Student: What is the target, and where is its site?

Tutor: It is a LuxR-family transcriptional regulator from Enterobacterales. The site combines hydrophobic patches, an exposed stretch of backbone and a helix rich in basic residues.

Student: The target sequence is: MDEKNKPLNAKKLIVESLNSLPLISIMEYSNEPWVIRDCESRYVYVNQAGLDFLSLPADFDIEGRLDNECPADWAEFAEQYQANDRKAEKSGKRVAIISTHFYGRDKVLEPYYLPRFPIYNKVGECIGTLTNASKLNFISLSQYIGRRSPSVLTLTPPTDLFNEKELEIIFFILQPMTSKMVAKRLSLSHRTIENKLRLIYEKSGVRTINMFREYCGHLGLDLYIPPKFVKPCVQS

Our starting minibinder is: MSEENKKKLEKLVKKLEEKLENLDEDDEEKIKQAIAEFKKEIKELIIEDPSEFIAHENEYGIFLYFEKYVLFIPVPIDIEVERI

In silico complex, binder last:
């Protein structure tokens, strides 16, 4: 009797039966990015969410490519991504980085958590790494301390009432900073900042900082971080 | 972030805010010292539980990474202090 022809016991789940599950099918159902690379950091498998996350053209064939061979802005950090692959392989454990770059179909500047899980064959040799990317959310300190689930900040302006320079001033004035400190931070004169603040208050219909903070809360301006202050980077 | 570490971070930020409020805005050396002290205290918090935090800085401030969050702490002036 051939053991390969025996029907499986569908009512009993054991570890050995998990090895026969079609892992690719499971990753295809996920709405999250899944990426598998070999021990030379060449792409082996990327699900649809992963292709979208990587901002790759529909006609680009990623199989067998290195990060630096991909036509995407994040490719500038290929060396850092590949160094993380080597670190995970050497340690034999999950090793992660945080990569902030333009991701997705809309190429939005976002920080992503990118763990590397080394994969070994039966003889203990590394055959690649698995990554499940997940987005990190910008938050404000005051909301985090005062709440269990803080509001997520956006890098997209919530209104077009204010120009980019005004939004930068608004961001800093909502921090524990005086107008003089804001002027130093933006390399502008104190008079210039005061004049810009007068215009901002006039546009807002308010006369005091306390009224302005309340106004910003209604418009979501206190949930905005200017992209100028967030730069593409890799951290580990 | 644990509740203990949330309280520690809140105390550090509040301490920096109070220090800056009590300083002459033109005294850049004392402002630099307050920011340097804050960075040192943040580094000590990270060292205490390195599995919970990753940190870096750019010219605009300090980024703390933990759980699913990124916290940006802007610095009020451009100064030269030791990196985190």
């Amino acid at each position: 009797m051939d053991e390969k022809n025996k029907p499986l016991n569908a009512k009993k789940l054991i570890v050995e039966s998990l090895n026969s599950l079609p892992l690719i099918s499971i990753m295809e159902y996920s709405n999250e990015p899944w990426v598998i690379r070999d021990c030379e950091s060449r792409y082996v498998y990327v699900n649809q969410a992963g292709l979208d996350f990587l901002s790759l053209p529909a006609d680009f064939d990623i199989e067998g490519r290195l990060d630096n061979e991909c036509p995407a802005d994040w490719a500038e950090f290929a060396e850092q991504y590949q160094a993380n692959d080597r670190k995970a392989e050497k340690s034999g454990k999950r090793v992660a980085i945080i990569s902030t770059h333009f991701y997705g179909r809309d190429k939005v500047l976002e920080p992503y958590y990118l763990p590397r899980f080394p994969i070994y064959n039966k003889v203990g040799e590394c055959i690649g790494t698995l990554t499940n990317a997940s987005k990190l959310n910008f938050i404000s300190l005051s909301q985090y301390i005062g709440r269990r689930s803080p509001s997520v900040l956006t890098l997209t302006p919530p209104t077009d009432l204010f120009n980019e320079k005004e939004l930068e001033i608004i961001f800093f004035i909502l921090q524990p900073m005086t107008s003089k400190m804001v002027a130093k931070r933006l390399s502008l004169s104190h008079r210039t900042i005061e004049n810009k603040l007068r215009l901002i208050y006039e546009k807002s219909g308010v006369r005091t900082i306390n009224m302005f903070r309340e106004y910003c809360g209604h418009l979501g301006l206190d949930l905005y971080i200017p992209p100028k202050f967030v730069k593409p980077c890799v951290q580990s | 972030m644990s509740e203990e570490n949330k309280k520690k971070l809140e105390k550090l930020v509040k301490k920096l805010e109070e220090k800056l409020e009590n300083l002459d805005e033109d005294d850049e050396e004392k402002i630099k010292q307050a920011i340097a002290e804050f960075k040192k205290e943040i580094k000590e918090l990270i060292i205490e539980d390195p599995s919970e935090f990753i940190a870096h800085e750019n010219e605009y401030g300090i980024f703390l990474y933990f759980e699913k969050y990124v916290l940006f702490i802007p610095v009020p002036i451009d100064i030269e202090v030791e990196r985190i």

Tutor: All structures and outcomes here are computed, and no experiment supports them. The binder has 84 residues, so any higher number belongs to the target.

Student: What does p.Phe66Tyr do, in the binder's second strand?

Tutor: It underperforms badly in silico. Phe66 packs against the target's Tyr144, whereas tyrosine only grazes it. The added hydroxyl may fit poorly in this nonpolar contact. The start remains the baseline.

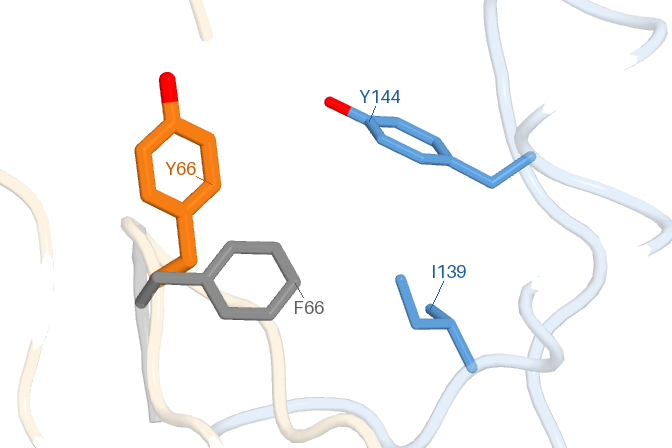
The p.Phe66Tyr mutation near Ile139 and Tyr144, with the old side chain gray, the new one orange and target residues blue. Here and below, any dashes link polar atoms that lie close in one sampled model; the discussion ignores those that don't recur across predictions.

Student: And p.Glu67Val, in the following loop?

Tutor: Predicted affinity is far lower, so it is dropped. Glu67 only brushes the target's Leu136 and Tyr144, yet the variant has no reliable pose. Contacts don't explain this; perhaps a beta-branched residue strains the turn.

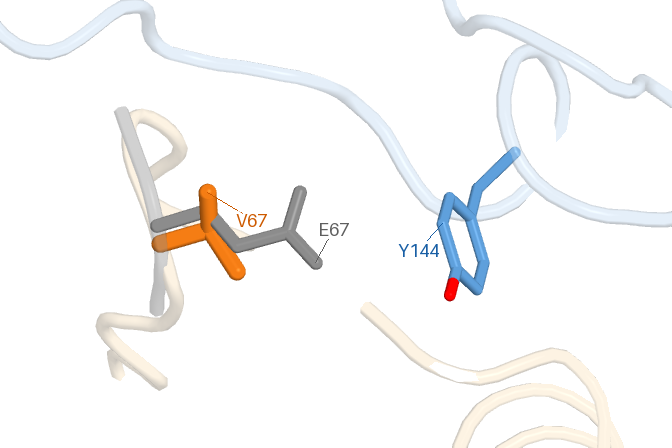
The p.Glu67Val mutation beside the target's Tyr144.

Student: What about the loop mutations p.Glu25Asp, p.Asp26Phe and p.Tyr60Glu?

Tutor: Together they are predicted to be harmless, but no improvement, so the baseline stays. Asp25 trades hydrogen bonds with Thr178 and Lys184 for one with His190 and a salt bridge to Lys180. Phe26 finds no lasting partner. Glu60 retains Phe229, loses Lys228 and pairs with Arg185. New charge pairs may offset the lost contacts.

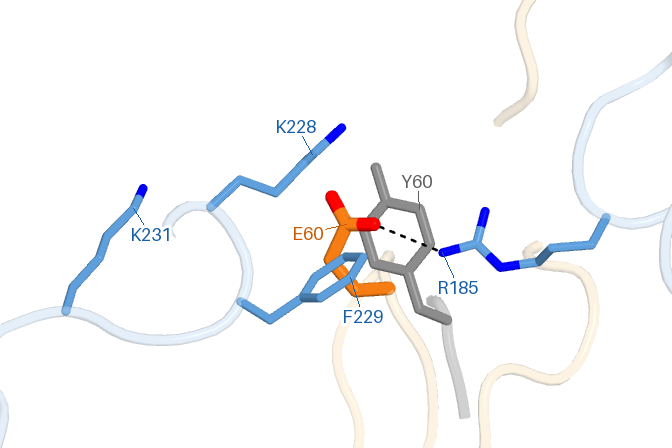
The p.Tyr60Glu mutation with the target's Arg185, Lys228, Phe229 and Lys231.

Student: How do p.Asp26Gln, p.Glu28Trp and p.Val70His fare?

Tutor: The modelled interaction gets much weaker, with no dependable pose, and they are discarded. Asp26 and Glu28 hardly reach Lys184, but Val70, in the third strand, packs against Pro111, Leu136 and Phe138 while pairing its backbone with Asn137 and Ile139. A larger, polar histidine could disrupt that, though the variant doesn't isolate it.

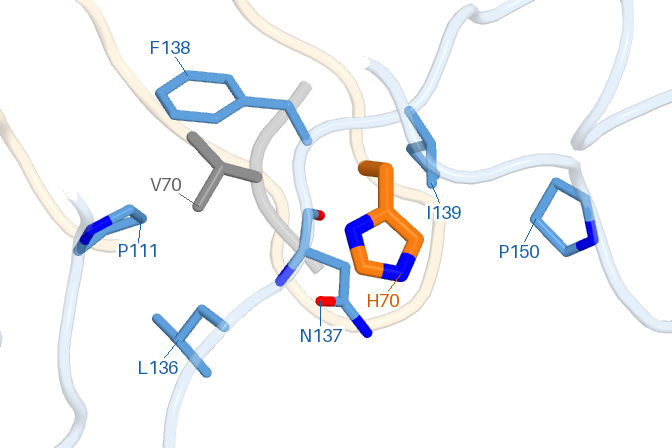
The p.Val70His mutation overlaid on the earlier pose, near the target's Pro111, Leu136 and Phe138.

Student: Suppose we combine p.Glu17Leu, p.Ser51Glu and p.Val75Thr?

Tutor: That variant outperforms the start in silico and becomes the baseline. In the first helix, Glu17 lay against Pro176; leucine meets Leu141 and Ile145, fellow hydrophobic residues. In the loops, Glu51 makes a salt bridge to Arg94 where serine had no steady partner, and Thr75 keeps valine's backbone hydrogen bond to Arg185 while adding another. Any of them could contribute.

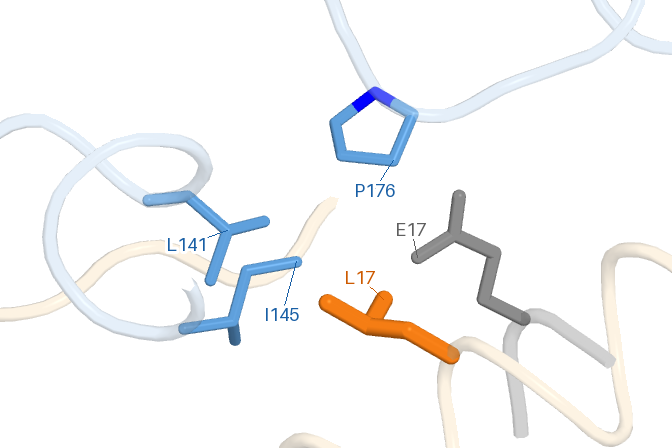
The p.Glu17Leu mutation with the target's Leu141, Ile145 and Pro176.

Student: What happens with p.Tyr65Ala?

Tutor: Predicted affinity is higher, and this is the new baseline. Alanine on the second strand still touches Ile98, as tyrosine did. Elsewhere, binder Lys6 gains hydrogen bonds to Tyr144 and Arg147, and binder Ile31 reaches Met181, although some contacts disappear. Removing the ring may let the binder settle more comfortably.

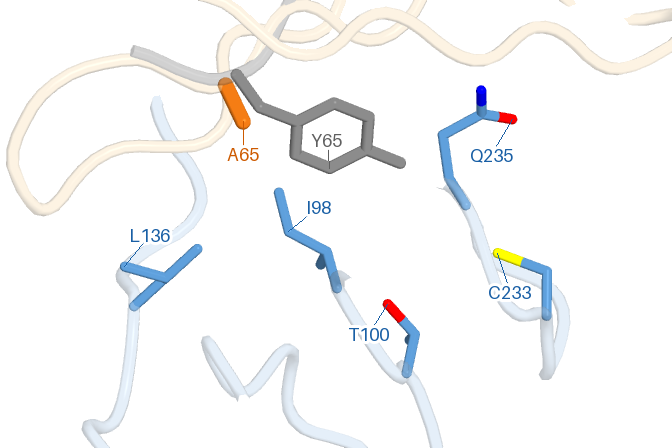
The p.Tyr65Ala mutation near the target's Ile98, Thr100 and Leu136.

Student: And p.Pro76Ser, just past the third strand?

Tutor: It is predicted to be harmful, so proline stays. Serine still hydrogen-bonds to Arg185 through its backbone but loses the packing on Met181. Proline probably supplies both a nonpolar surface and a stiffer loop.

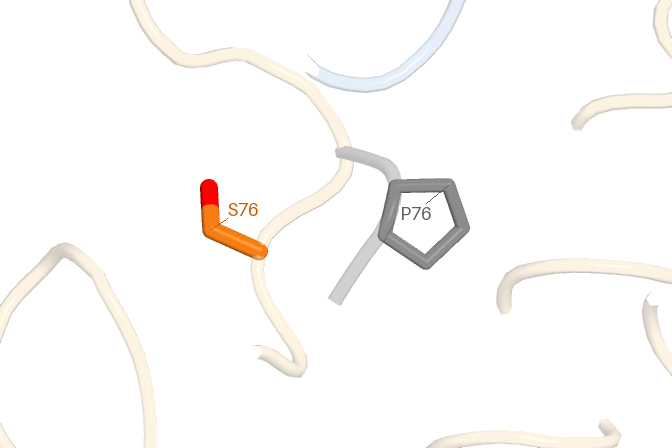
The p.Pro76Ser mutation, with the old binder overlaid on the new pose and no target residue near enough to draw.

Student: What comes of p.Lys6Tyr, p.Lys14Trp and p.Glu67Leu?

Tutor: Predicted affinity is about the same, and the baseline holds. On the first helix, Tyr6 keeps lysine's hydrogen bonds and adds packing on Tyr144, while Trp14 rests on Ile145, which lysine only skimmed. Leu67, like glutamate, hardly meets Leu136. Extra packing brings no evident gain, but position 67 apparently can be hydrophobic.

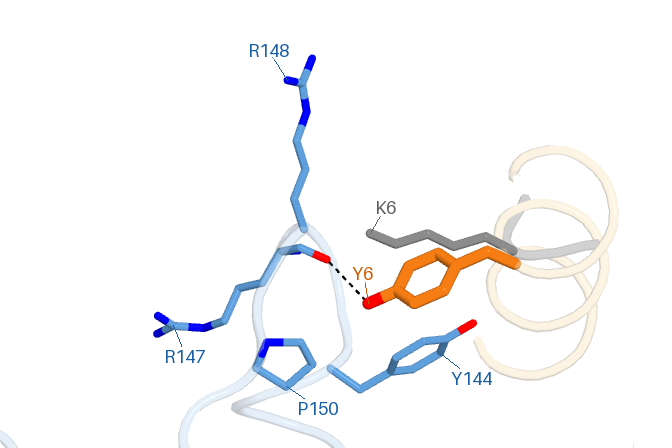
The p.Lys6Tyr mutation with the target's Tyr144, Arg147, Arg148 and Pro150.

Student: How about p.Glu25Pro, p.Glu57Ser and p.Tyr69Lys?

Tutor: The modelled interaction gets stronger, and all three join the baseline. Pro25 keeps glutamate's packing on Lys180 and Met181, adds Lys184 and may steady its loop. Position 57, in the first strand, has no stable target contact either way. Lys69, in the third, retains Ile139 but gives up Pro150. The credit can't be divided.

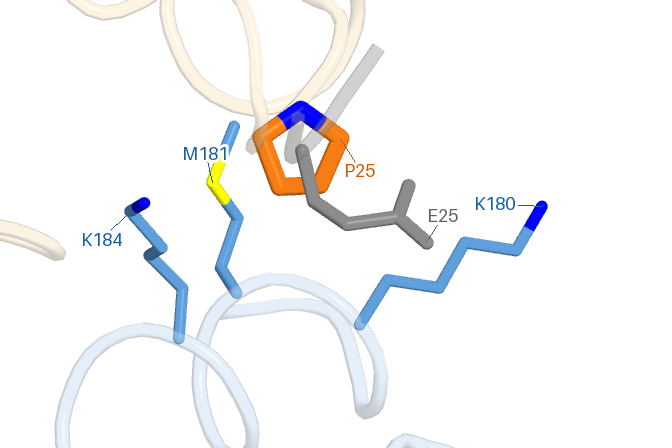
The p.Glu25Pro mutation beside the target's Lys180, Met181 and Lys184.

Student: What follows from p.Glu21Asp, p.Leu71Met and p.Ile77Asp?

Tutor: They are predicted to be very harmful and are left behind. Asp21 loses a marginal touch on Thr178, and Met71 keeps leucine's partners, Ile139, Leu141 and Tyr144. Ile77 packed on Lys184, whereas aspartate scarcely reaches it or Arg185. Lost nonpolar packing is a plausible cause, and a nearby opposite charge need not compensate.

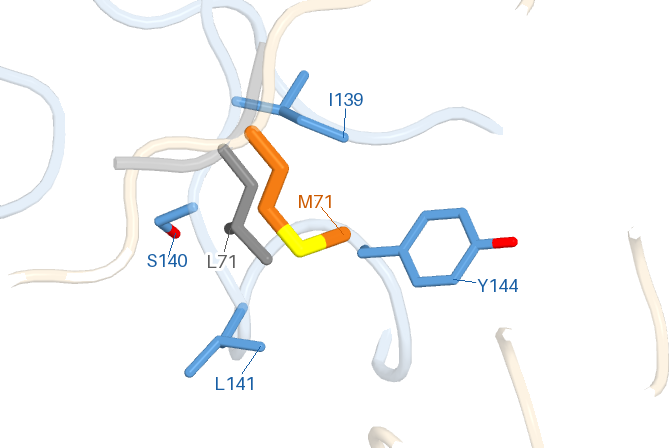
The p.Leu71Met mutation among the target's Ile139, Ser140, Leu141 and Tyr144.

Student: And p.Lys68Ile, p.Lys69Phe and p.Pro76Leu?

Tutor: This variant underperforms severely in silico and is set aside. No trustworthy pose remains. In the baseline, Lys68 pairs its backbone with Asn137, Lys69 lies on Ile139, and Pro76 contacts Met181 and Arg185. Altering the loops at both ends of the third strand may upset its alignment.

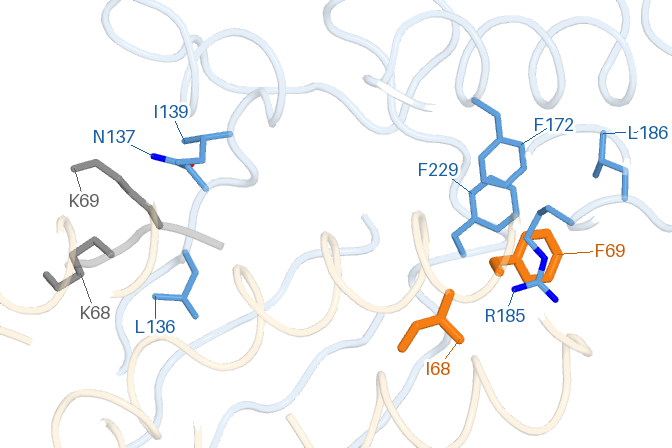
The p.Lys69Phe and p.Lys68Ile mutations overlaid on the earlier pose, with target residues including Leu136, Asn137 and Ile139.

Student: What do p.Glu10Arg, p.Glu28Tyr and p.Arg83Lys do?

Tutor: The modelled interaction is essentially unchanged, so we keep the baseline. Arg10 preserves the packing and backbone hydrogen bond with Tyr144, suggesting charge matters little there. On the second helix, Tyr28 still packs on Lys184, with a hydrogen bond replacing the salt bridge. Lys83 holds Ser236 as arginine did.

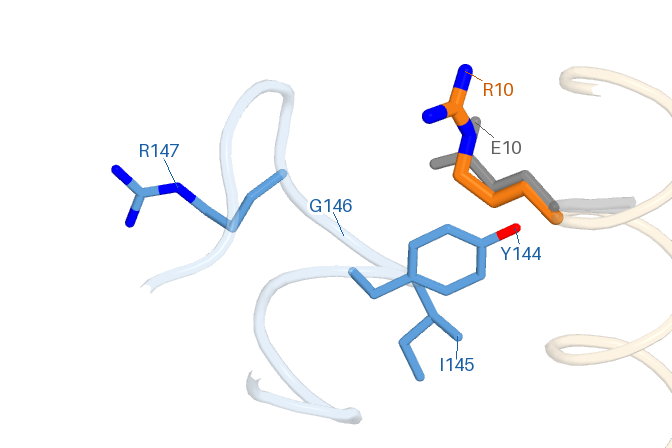
The p.Glu10Arg mutation near the target's Tyr144, Ile145 and Arg147.

Student: What about p.Asp26Asn, p.Tyr60Leu and p.Phe63Trp?

Tutor: Predicted affinity is much lower, no convincing pose emerges, and none is kept. Asp26 is peripheral, but Tyr60 lies against Lys228, Phe229 and Lys231, and Phe63, in the second strand, meets Phe138. Since glutamate was tolerated at 60 in another combination, crowding by tryptophan is a reasonable but unproven suspect.

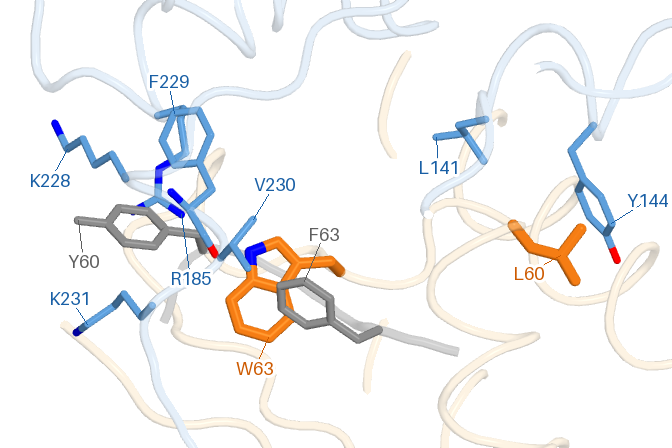
The p.Phe63Trp and p.Tyr60Leu mutations overlaid on the earlier pose, with target residues including Lys228, Phe229, Val230 and Lys231.

Student: And p.Glu21Lys, in the first helix?

Tutor: The charge reversal is predicted to be harmless, without displacing the baseline. Both side chains just graze Thr178, so this position probably contributes little.

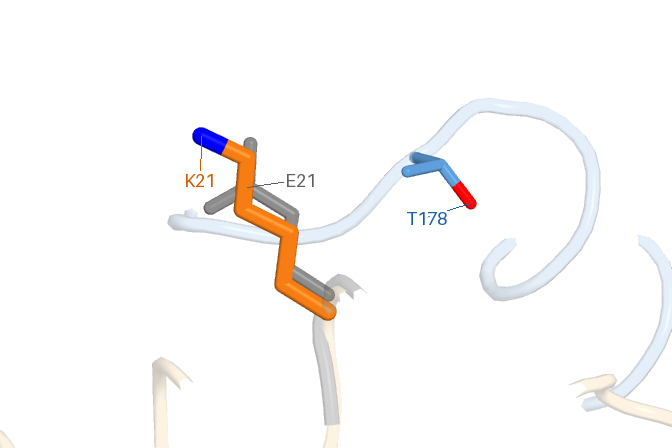
The p.Glu21Lys mutation beside the target's Thr178.

Student: How do p.Glu51Met, p.Ala65Pro and p.Pro74Asp turn out?

Tutor: In silico they underperform by a wide margin, leaving no credible pose. In this baseline, Glu51 touches Val95 and hydrogen-bonds to Ala96 and Tyr113, Ala65 meets Ile98, and Pro74 nestles against Phe172, Gln175 and Met177. Proline could distort the second strand, and aspartate would put a charge on a largely nonpolar patch. Losing glutamate may also matter.

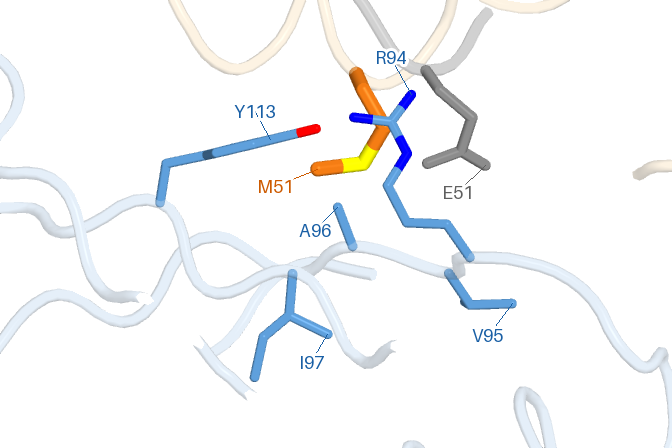
The p.Glu51Met mutation overlaid on the earlier pose, near the target's Arg94, Val95, Ala96 and Tyr113.

Student: Which design is best overall?

Tutor: The one carrying p.Glu17Leu, p.Ser51Glu, p.Val75Thr, p.Tyr65Ala, p.Glu25Pro, p.Glu57Ser and p.Tyr69Lys. It far outperforms the start in silico, with a confidently predicted interface.

Its sequence is: MSEENKKKLEKLVKKLLEKLENLDPDDEEKIKQAIAEFKKEIKELIIEDPEEFIAHSNEYGIFLAFEKKVLFIPTPIDIEVERI

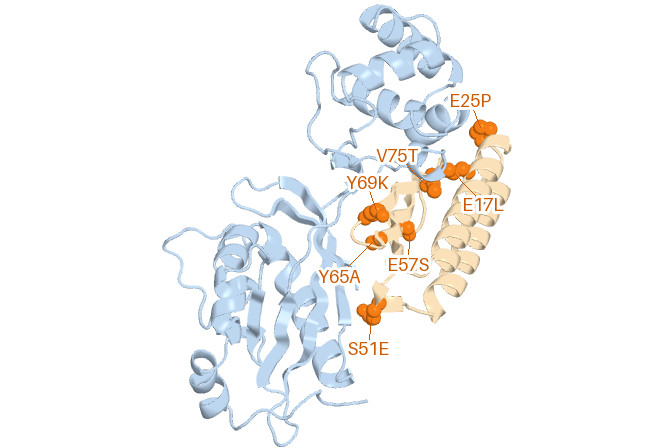
The final complex, with the target pale blue, the binder pale orange and side chains differing from the start as orange spheres.

Student: So what does this target want from a binder?

Tutor: The predictions favor backbone pairing from binder positions 68 and 70 to the target's Asn137 and Ile139, surrounded by nonpolar packing: Val70 on Leu136 and Phe138, Phe63 on Phe138, Phe72 on Phe171 and Phe229, and Pro74 on Phe172 and Met177. The target's Leu141, Tyr144 and Ile145 patch suits the binder's Leu17, Phe66 and Leu71.

They also favor small alanine at 65 and proline at 76. With less certainty, they support Pro25 and Ile77 against the basic helix, and polar Glu51 and Thr75 at the edges. Avoid tyrosine at 66, valine at 67 and serine at 76, each predicted to be harmful alone. Be wary of bulk at 63 or 70, proline at 65 and acids at 74 or 77, although that evidence comes only from combined mutations.